# Designing a nanobody against a polyhydroxyalkanoic acid system protein

Our target was a polyhydroxyalkanoic acid system protein from Alphaproteobacteria. The site was a largely hydrophobic surface formed by helices, with neighboring strands and loops.

Target sequence: MSKPVVVTIPHQLGRAEARRRIEEGLGRLTGQFAAMGRTEHAWDGDVMRFAVAAMGQEVTGTIAIADQDVTLNVMLPGFLAMLANKVKGQIQREGQVLLEDKRR

Starting nanobody: EVQLVESGGGLVQAGGSLRLFCAASGFSLSDYDIAWLRQAPGKRREWVALILVKGKTGYADSVKDRFTISRDNAKNTVSLQMNSLKPEDTAIYFCARVSGIYPDLWGQGTQVTVSS

A model of the two together, with the target as the first chain:
């Protein structure tokens, strides 16, 4: 049974810059994992759909980019569903760093 | 200095049972979520069972209702009872300490071979 985790991360970047940072962050991470496992993603407008397969588990979801926030919907398979609160916390921390407003 | 050591593996006929043990030294298992994983020949390591600090358990669909993970904090051990074994369960079984959402310490593994 899969368990959905929804995380919304506010930002002050605007849609275009937030989308760019999300794609660049995944591009760097994808390069790191391209030789070790399988990841896939595709954009449909400002919504990225993704899948990550590792250790007999498949994690799927979406990242929706809006003007003032980014919303991640992640479907966690059995074992990761048991750790959903820890997964949510990690997404919040990493997402906040990625979307940090670095003015002045 | 810290270790996990698995034991209890062996050769068993299909339909049989085995009990695996995971013993920790240098730290207390009661402070950690503990997992069993396995690696079949030519395949990648996969999750089998997980027991949380507070006692909740979970299993891969392929072993659900046949395998039972349990914790004995007094002996600083975790065990995996494996019933109704199938040839597909043949693998090296690893005990792992989970920190956050990732294993950060592994044992050497114990071989389980299920013959038809």
């Amino acid at each position: 049974m899969s368990k959905p985790v929804v995380v919304t991360i506010p930002h002050q970047l605007g849609r275009a810059e937030a989308r760019r940072r999300i794609e660049e962050g995944l591009g760097r991470l994808t390069g790191q994992f391209a030789a070790m496992g399988r990841t896939e993603h595709a954009w449909d407008g400002d919504v990225m759909r993704f899948a990550v397969a590792a250790m007999g588990q498949e994690v799927t979801g979406t990242i929706a980019i809006a003007d003032q926030d980014v919303t991640l919907n992640v479907m966690l398979p059995g074992f990761l569903a048991m750790l959903a609160n820890k997964v949510k916390g990690q997404i919040q921390r990493e997402g906040q760093v990625l979307l940090e407003d670095k003015r002045r | 200095e810290v270790q996990l050591v698995e034991s209890g593996g062996g050769l068993v006929q299909a339909g049989g049972s085995l009990r695996l043990f995971c013993a920790a030294s240098g730290f207390s298992l009661s402070d950690y979520d503990i997992a069993w994983l396995r690696q079949a020949p030519g395949k990648r390591r996969e999750w089998v069972a997980l027991i949380l600090v507070k006692g909740k358990t979970g299993y891969a669909d392929s072993v659900k209702d046949r395998f039972t993970i349990s914790r004995d904090n007094a002996k600083n051990t975790v065990s995996l009872q494996m019933n109704s074994l199938k040839p597909e369960d043949t693998a090296i079984y690893f005990c792992a300490r989970v920190s956050g959402i990732y294993p950060d310490l592994w044992g050497q593994g114990t071989q389980v071979t299920v013959s038809s």

Numbering runs sequentially along each chain, without an antibody scheme. All structures and binding effects here were computed rather than measured, and may be mistaken.

At the outset, the binder's L50, L52 and I101 lay against the target helix carrying M82, L83 and V87, while its D33 formed a salt bridge with target K86. Framework W47 rested on target F79 and made a backbone-to-backbone hydrogen bond with target M55. Each design modified the best one so far, which we call the parent.

## 1. T57I/I101W

With T57I/I101W, computed binding stayed about level. In CDR3, tryptophan reached the target's F33 and kept V87, but gave up L83 and K86, apparently an even trade. CDR2 position 57 only grazed target M82 with either side chain. The parent stayed.

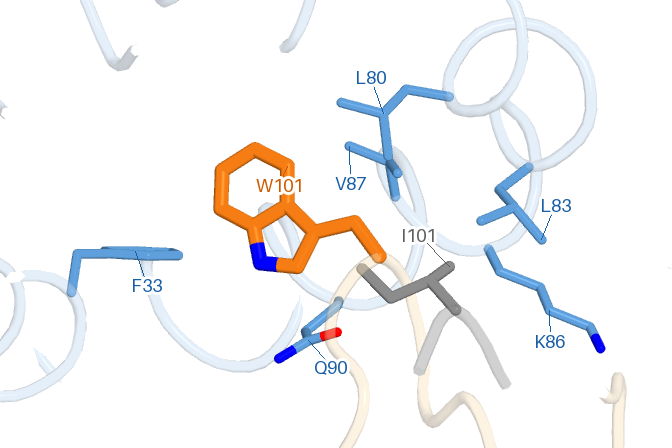
I101W near target F33, L83, K86 and V87, with the old side chain gray, the new one orange and target residues blue. Each close-up shows one of several predicted models, with close polar atoms joined by dashes; some don't hold up in repeat predictions, and the text doesn't count them.

## 2. V53D/G58Q

The CDR2 pair V53D/G58Q outperformed the parent in silico. Valine had made no lasting contact, whereas aspartate offered target K86 another negative partner and formed a salt bridge. Glycine had only skimmed the target's F79 and M82; glutamine packed against both and hydrogen-bonded to the G78 backbone. Either substitution could explain the gain, and both were carried forward.

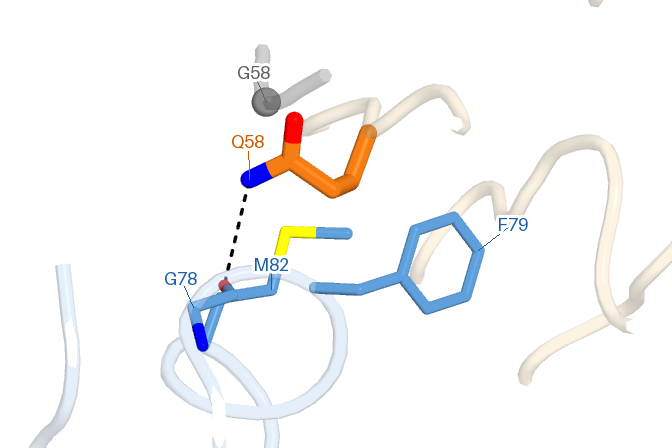
G58Q beside target G78, F79 and M82.

## 3. D33S/T57P/Q58R

Computed binding went down with D33S/T57P/Q58R. In CDR1, the short, uncharged serine lost the salt bridge to target K86. Arginine kept the target's M82 but lost F79 and the G78 hydrogen bond, and proline made no stable contact. The missing polar interactions probably mattered, and we kept the parent.

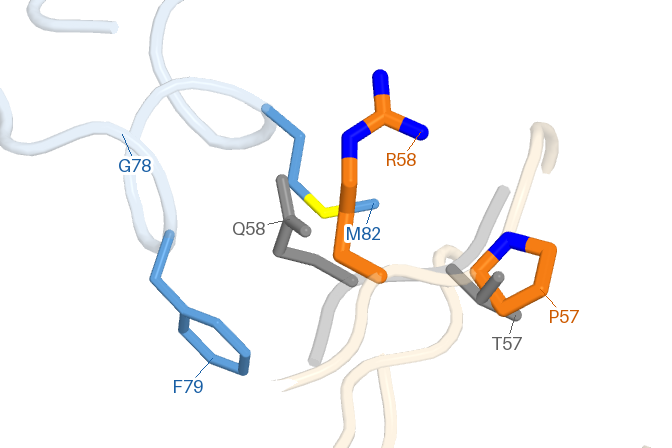
Q58R and T57P with target G78, F79 and M82.

## 4. L50M/I101L

L50M/I101L performed much like the parent in silico and was not adopted. Methionine covered the same target residues as leucine: F79, M82 and L83. Leucine 101 added the target's L76 and V87 to L80 and L83, while binder L52 lost L83. Both positions seemed to accept a similar hydrophobic side chain.

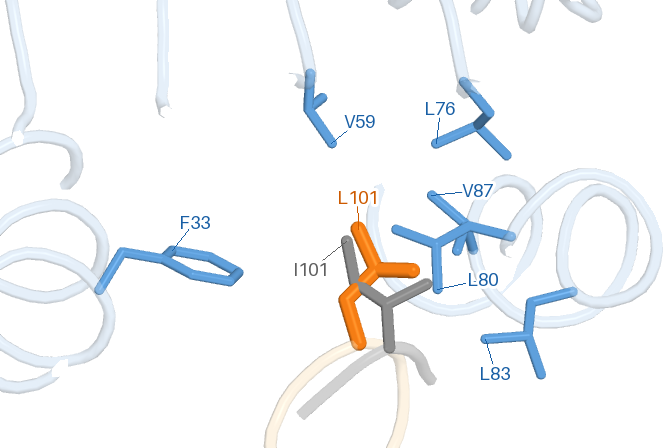
I101L among target L76, L80, L83 and V87.

## 5. Q58M/P103I

Q58M/P103I underperformed by a wide margin in silico. Methionine still packed on the target's F79 and M82, but its side chain could not donate a hydrogen bond to G78. Isoleucine touched target M55 as proline had, yet binder W47 lost its backbone bond there. Perhaps the rigid proline had helped hold CDR3 in a suitable shape.

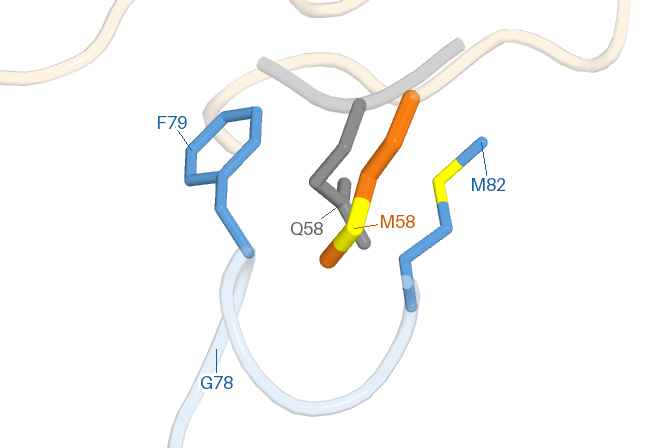
Q58M next to target G78, F79 and M82.

## 6. Q58W/Y59R/P103L

For Q58W/Y59R/P103L, computed binding fell steeply. No reliable binding arrangement emerged, so there were no new contacts to read. The substitutions had removed the glutamine bonded to target G78, a tyrosine brushing target F79 and the proline against target M55.

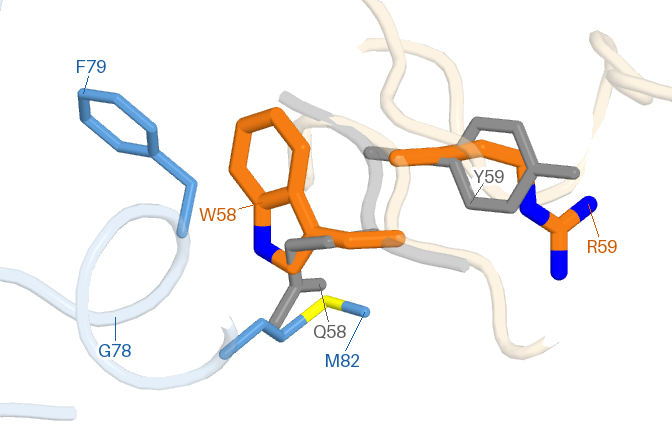
Q58W and Y59R, shown with target G78, F79 and M82.

## 7. L50M/D53Q/P103V

L50M/D53Q/P103V also fell far below the parent in silico. Neutral glutamine lost the salt bridge to target K86, valine left target M55, and methionine kept the target's F79 and L83 but not M82. The W47 backbone bond disappeared too. Since L50M had been tolerated in design 4, the other substitutions were likelier causes.

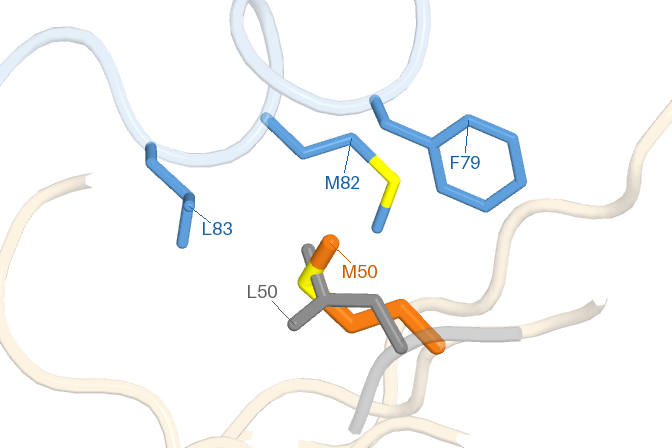
L50M facing target F79, M82 and L83.

## 8. Q58F/Y59R

Q58F/Y59R sent computed binding sharply down, and the complex could not be modelled with confidence. Binder P103 was intact this time, so these CDR2 substitutions sufficed. A ring may have fitted poorly where glutamine met the target's G78, or arginine may have been unsuitable near its F79.

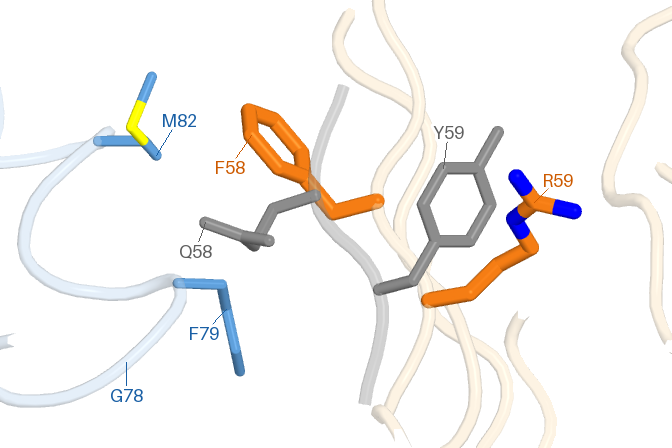
Q58F and Y59R, shown with target G78, F79 and M82.

## 9. Y59T/S99H/G100A

Computed binding went up with Y59T/S99H/G100A. In CDR3, serine and glycine had scarcely reached target Q90. Histidine now packed against its amide-bearing side chain and formed a hydrogen bond with the residue, while alanine's methyl met the target's V87 and Q90. Threonine, like tyrosine, only brushed target F79. The CDR3 contacts were the plausible source of the gain, though untested alone, and this became the parent.

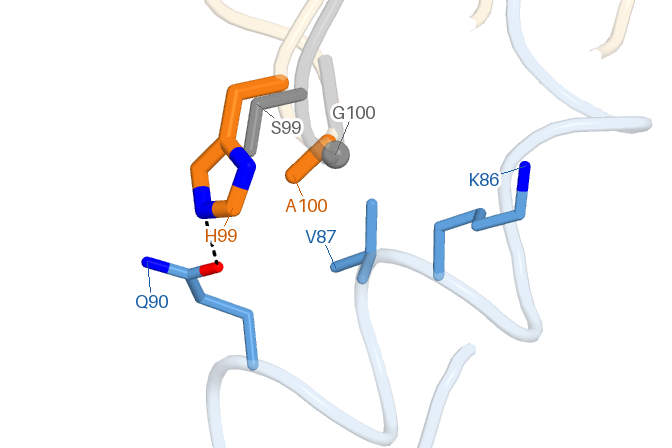
G100A and S99H near target K86, V87 and Q90.

## 10. K56E/Y102I

K56E/Y102I left computed binding essentially unchanged, so the parent remained. CDR2 position 56 packed on target M82 despite the charge reversal, suggesting that charge mattered little there. Tyrosine had spanned the target's Q32, F33 and M36; the smaller isoleucine kept only F33. Binder I101 regained target L80, which may have compensated.

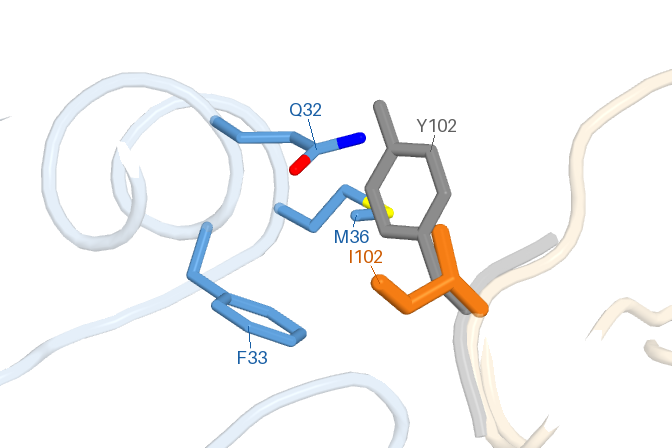
Y102I against target Q32, F33 and M36.

## 11. L50G/T59S/Y102F

The L50G/T59S/Y102F design badly underperformed in silico. Without a side chain, position 50 lost its packing on the target's F79, M82 and L83, and binder W47 came away from target M55 and L80. Serine made no lasting contact, while phenylalanine kept target F33 and M36 but lost Q32. The gap left by leucine seemed the likeliest cause.

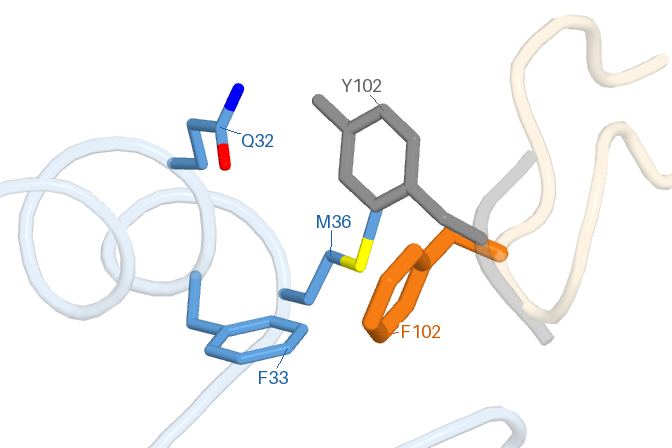
Y102F against target Q32, F33 and M36.

## 12. K56R/I101L

With K56R/I101L, computed binding held roughly steady, and neither substitution was kept. Arginine lay on target M82 as lysine had. Leucine extended position 101's reach from the target's L83 to L76, L80 and V87. As in design 4, broader contact brought no predicted advantage.

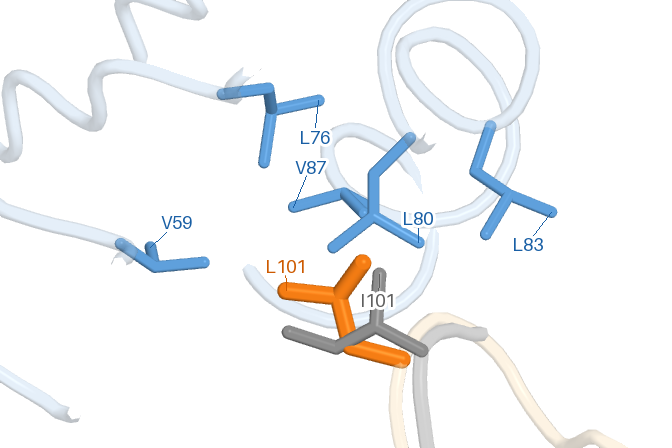
I101L surrounded by target L76, L80, L83 and V87.

## 13. L50I/T57F/P103Y

L50I/T57F/P103Y underperformed the parent in silico. Isoleucine kept target F79 but lost M82 and L83, perhaps because it branches closer to the backbone than leucine. Phenylalanine only grazed target M82, like threonine before it. Tyrosine still touched target M55, but the nanobody shifted, and its L37 and W47 lost their hold on that residue.

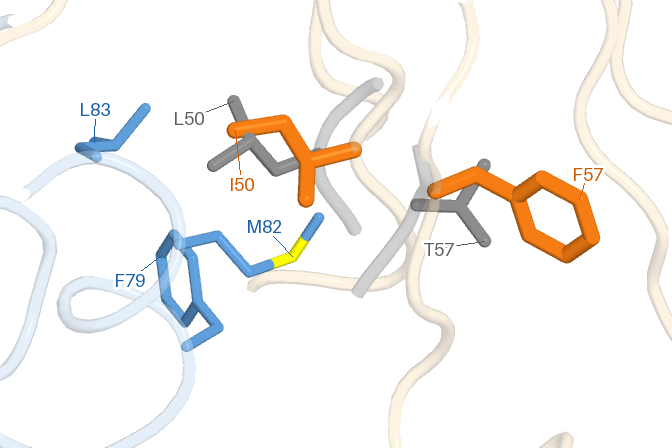
L50I and T57F with target F79, M82 and L83.

## 14. L50A/L52F

Computed binding dropped heavily with L50A/L52F, leaving no trustworthy model of the complex. Both leucines had packed on the target's M82 and L83. Shrinking one and enlarging the other may have spoiled the fit against that helix.

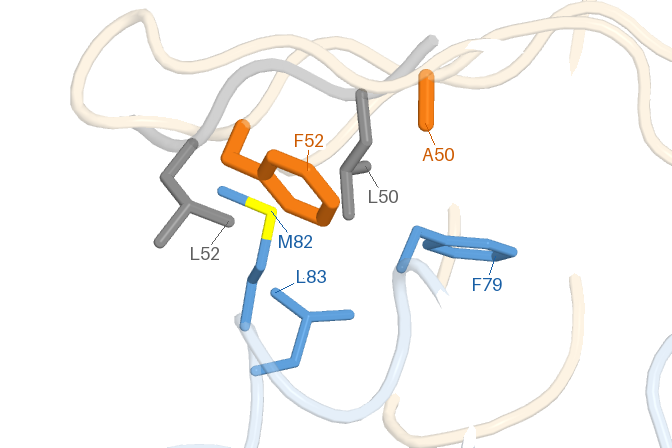
L52F and L50A, shown with target F79, M82 and L83.

## 15. T59Y/I101S/P103F

T59Y/I101S/P103F trailed the parent by a long way in silico, and its placement on the target was uncertain. Tyrosine 59 had been present in earlier parents. Suspicion therefore fell on the small, polar serine replacing a hydrophobic contact with target L83, and on the loss of proline beside target M55.

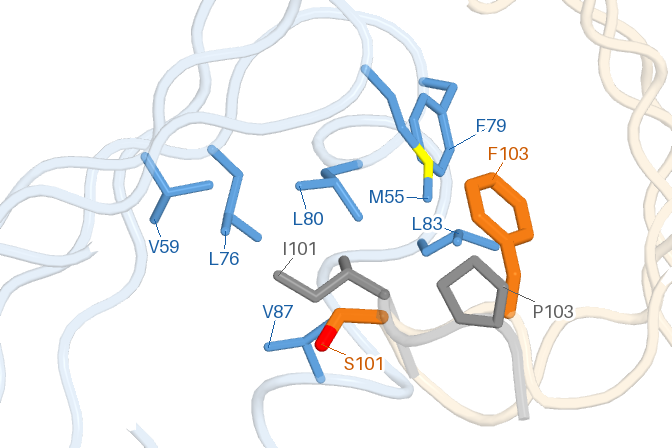
I101S and P103F, shown with target M55, F79, L80, L83 and V87.

## 16. D33A/D53L

D33A/D53L produced a large fall in computed binding. No dependable complex was predicted. Both aspartates had formed salt bridges with target K86, and neither nonpolar replacement could balance that charge. This fitted designs 3 and 7, each of which had lost one aspartate among other substitutions.

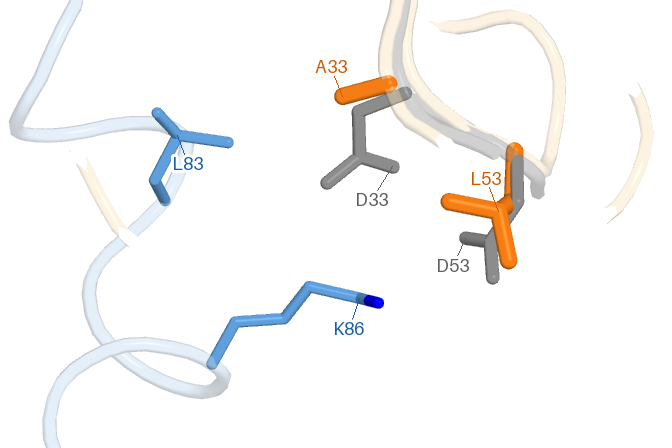
D33A and D53L, shown with target L83 and K86.

## 17. A100S/Y102F

A100S/Y102F roughly matched the parent in silico and was not retained. Serine gave up target V87 and hydrogen-bonded to Q90, but binder H99 lost its own bond there, so one partner replaced another. Phenylalanine kept the target's F33, exchanging Q32 and M36 for Q90. Its tolerance here further implicated L50G in design 11.

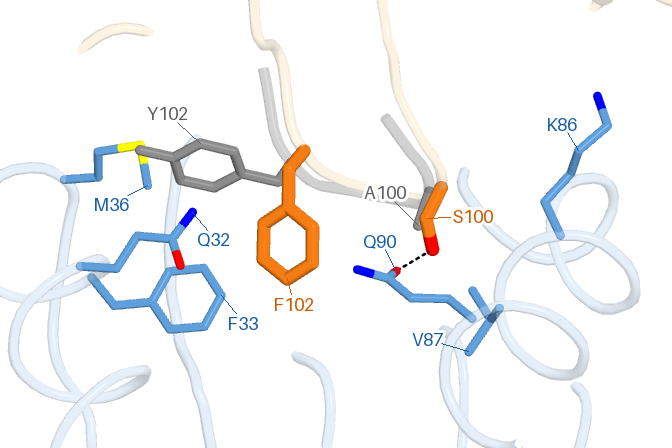
A100S and Y102F with target Q32, F33, M36, V87 and Q90.

## What this target wanted from a binder

Design 9 was the best overall, carrying V53D/G58Q/Y59T/S99H/G100A. It far outperformed the starting nanobody in silico, although confidence in its modelled interface was only moderate.

Final sequence: EVQLVESGGGLVQAGGSLRLFCAASGFSLSDYDIAWLRQAPGKRREWVALILDKGKTQTADSVKDRFTISRDNAKNTVSLQMNSLKPEDTAIYFCARVHAIYPDLWGQGTQVTVSS

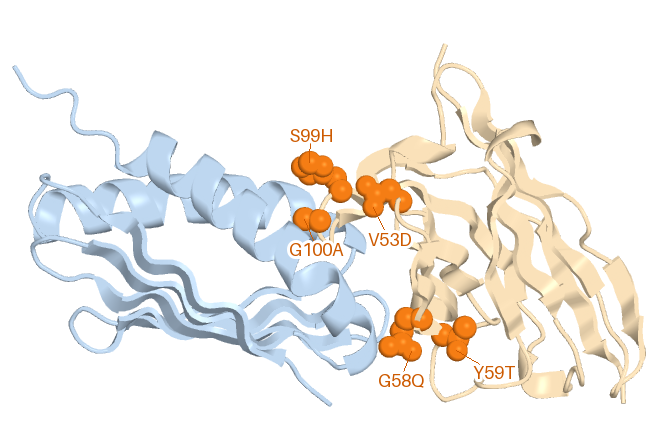
The final complex, with the target pale blue, the binder pale orange and side chains that differ from the start as orange spheres.

Because substitutions came in groups, the lessons for single positions remain inferences. The predictions favored a hydrophobic center, with binder L50 and L52 covering the target's M82 and L83, and L50 also reaching F79. Methionine could serve at 50, and isoleucine, leucine or tryptophan at 101. Binder L37, W47, P103 and W106 gathered around target M55, and every design seen to lose the W47 backbone bond had lower computed binding.

Around that center, the predictions favored aspartates at binder positions 33 and 53 for target K86, and a hydrogen-bonding side chain at 99 or 100 for target Q90. Glutamine was preferred at 58, where it packed on the target's F79 and M82, although its G78 hydrogen bond was not evident in the final model. Positions 56 and 102 tolerated the alternatives tried, provided the rest of the interface held.

The predictions argued against removing either aspartate, putting a tiny residue at 50 or serine at 101, combining an aromatic 58 with arginine 59, and replacing P103.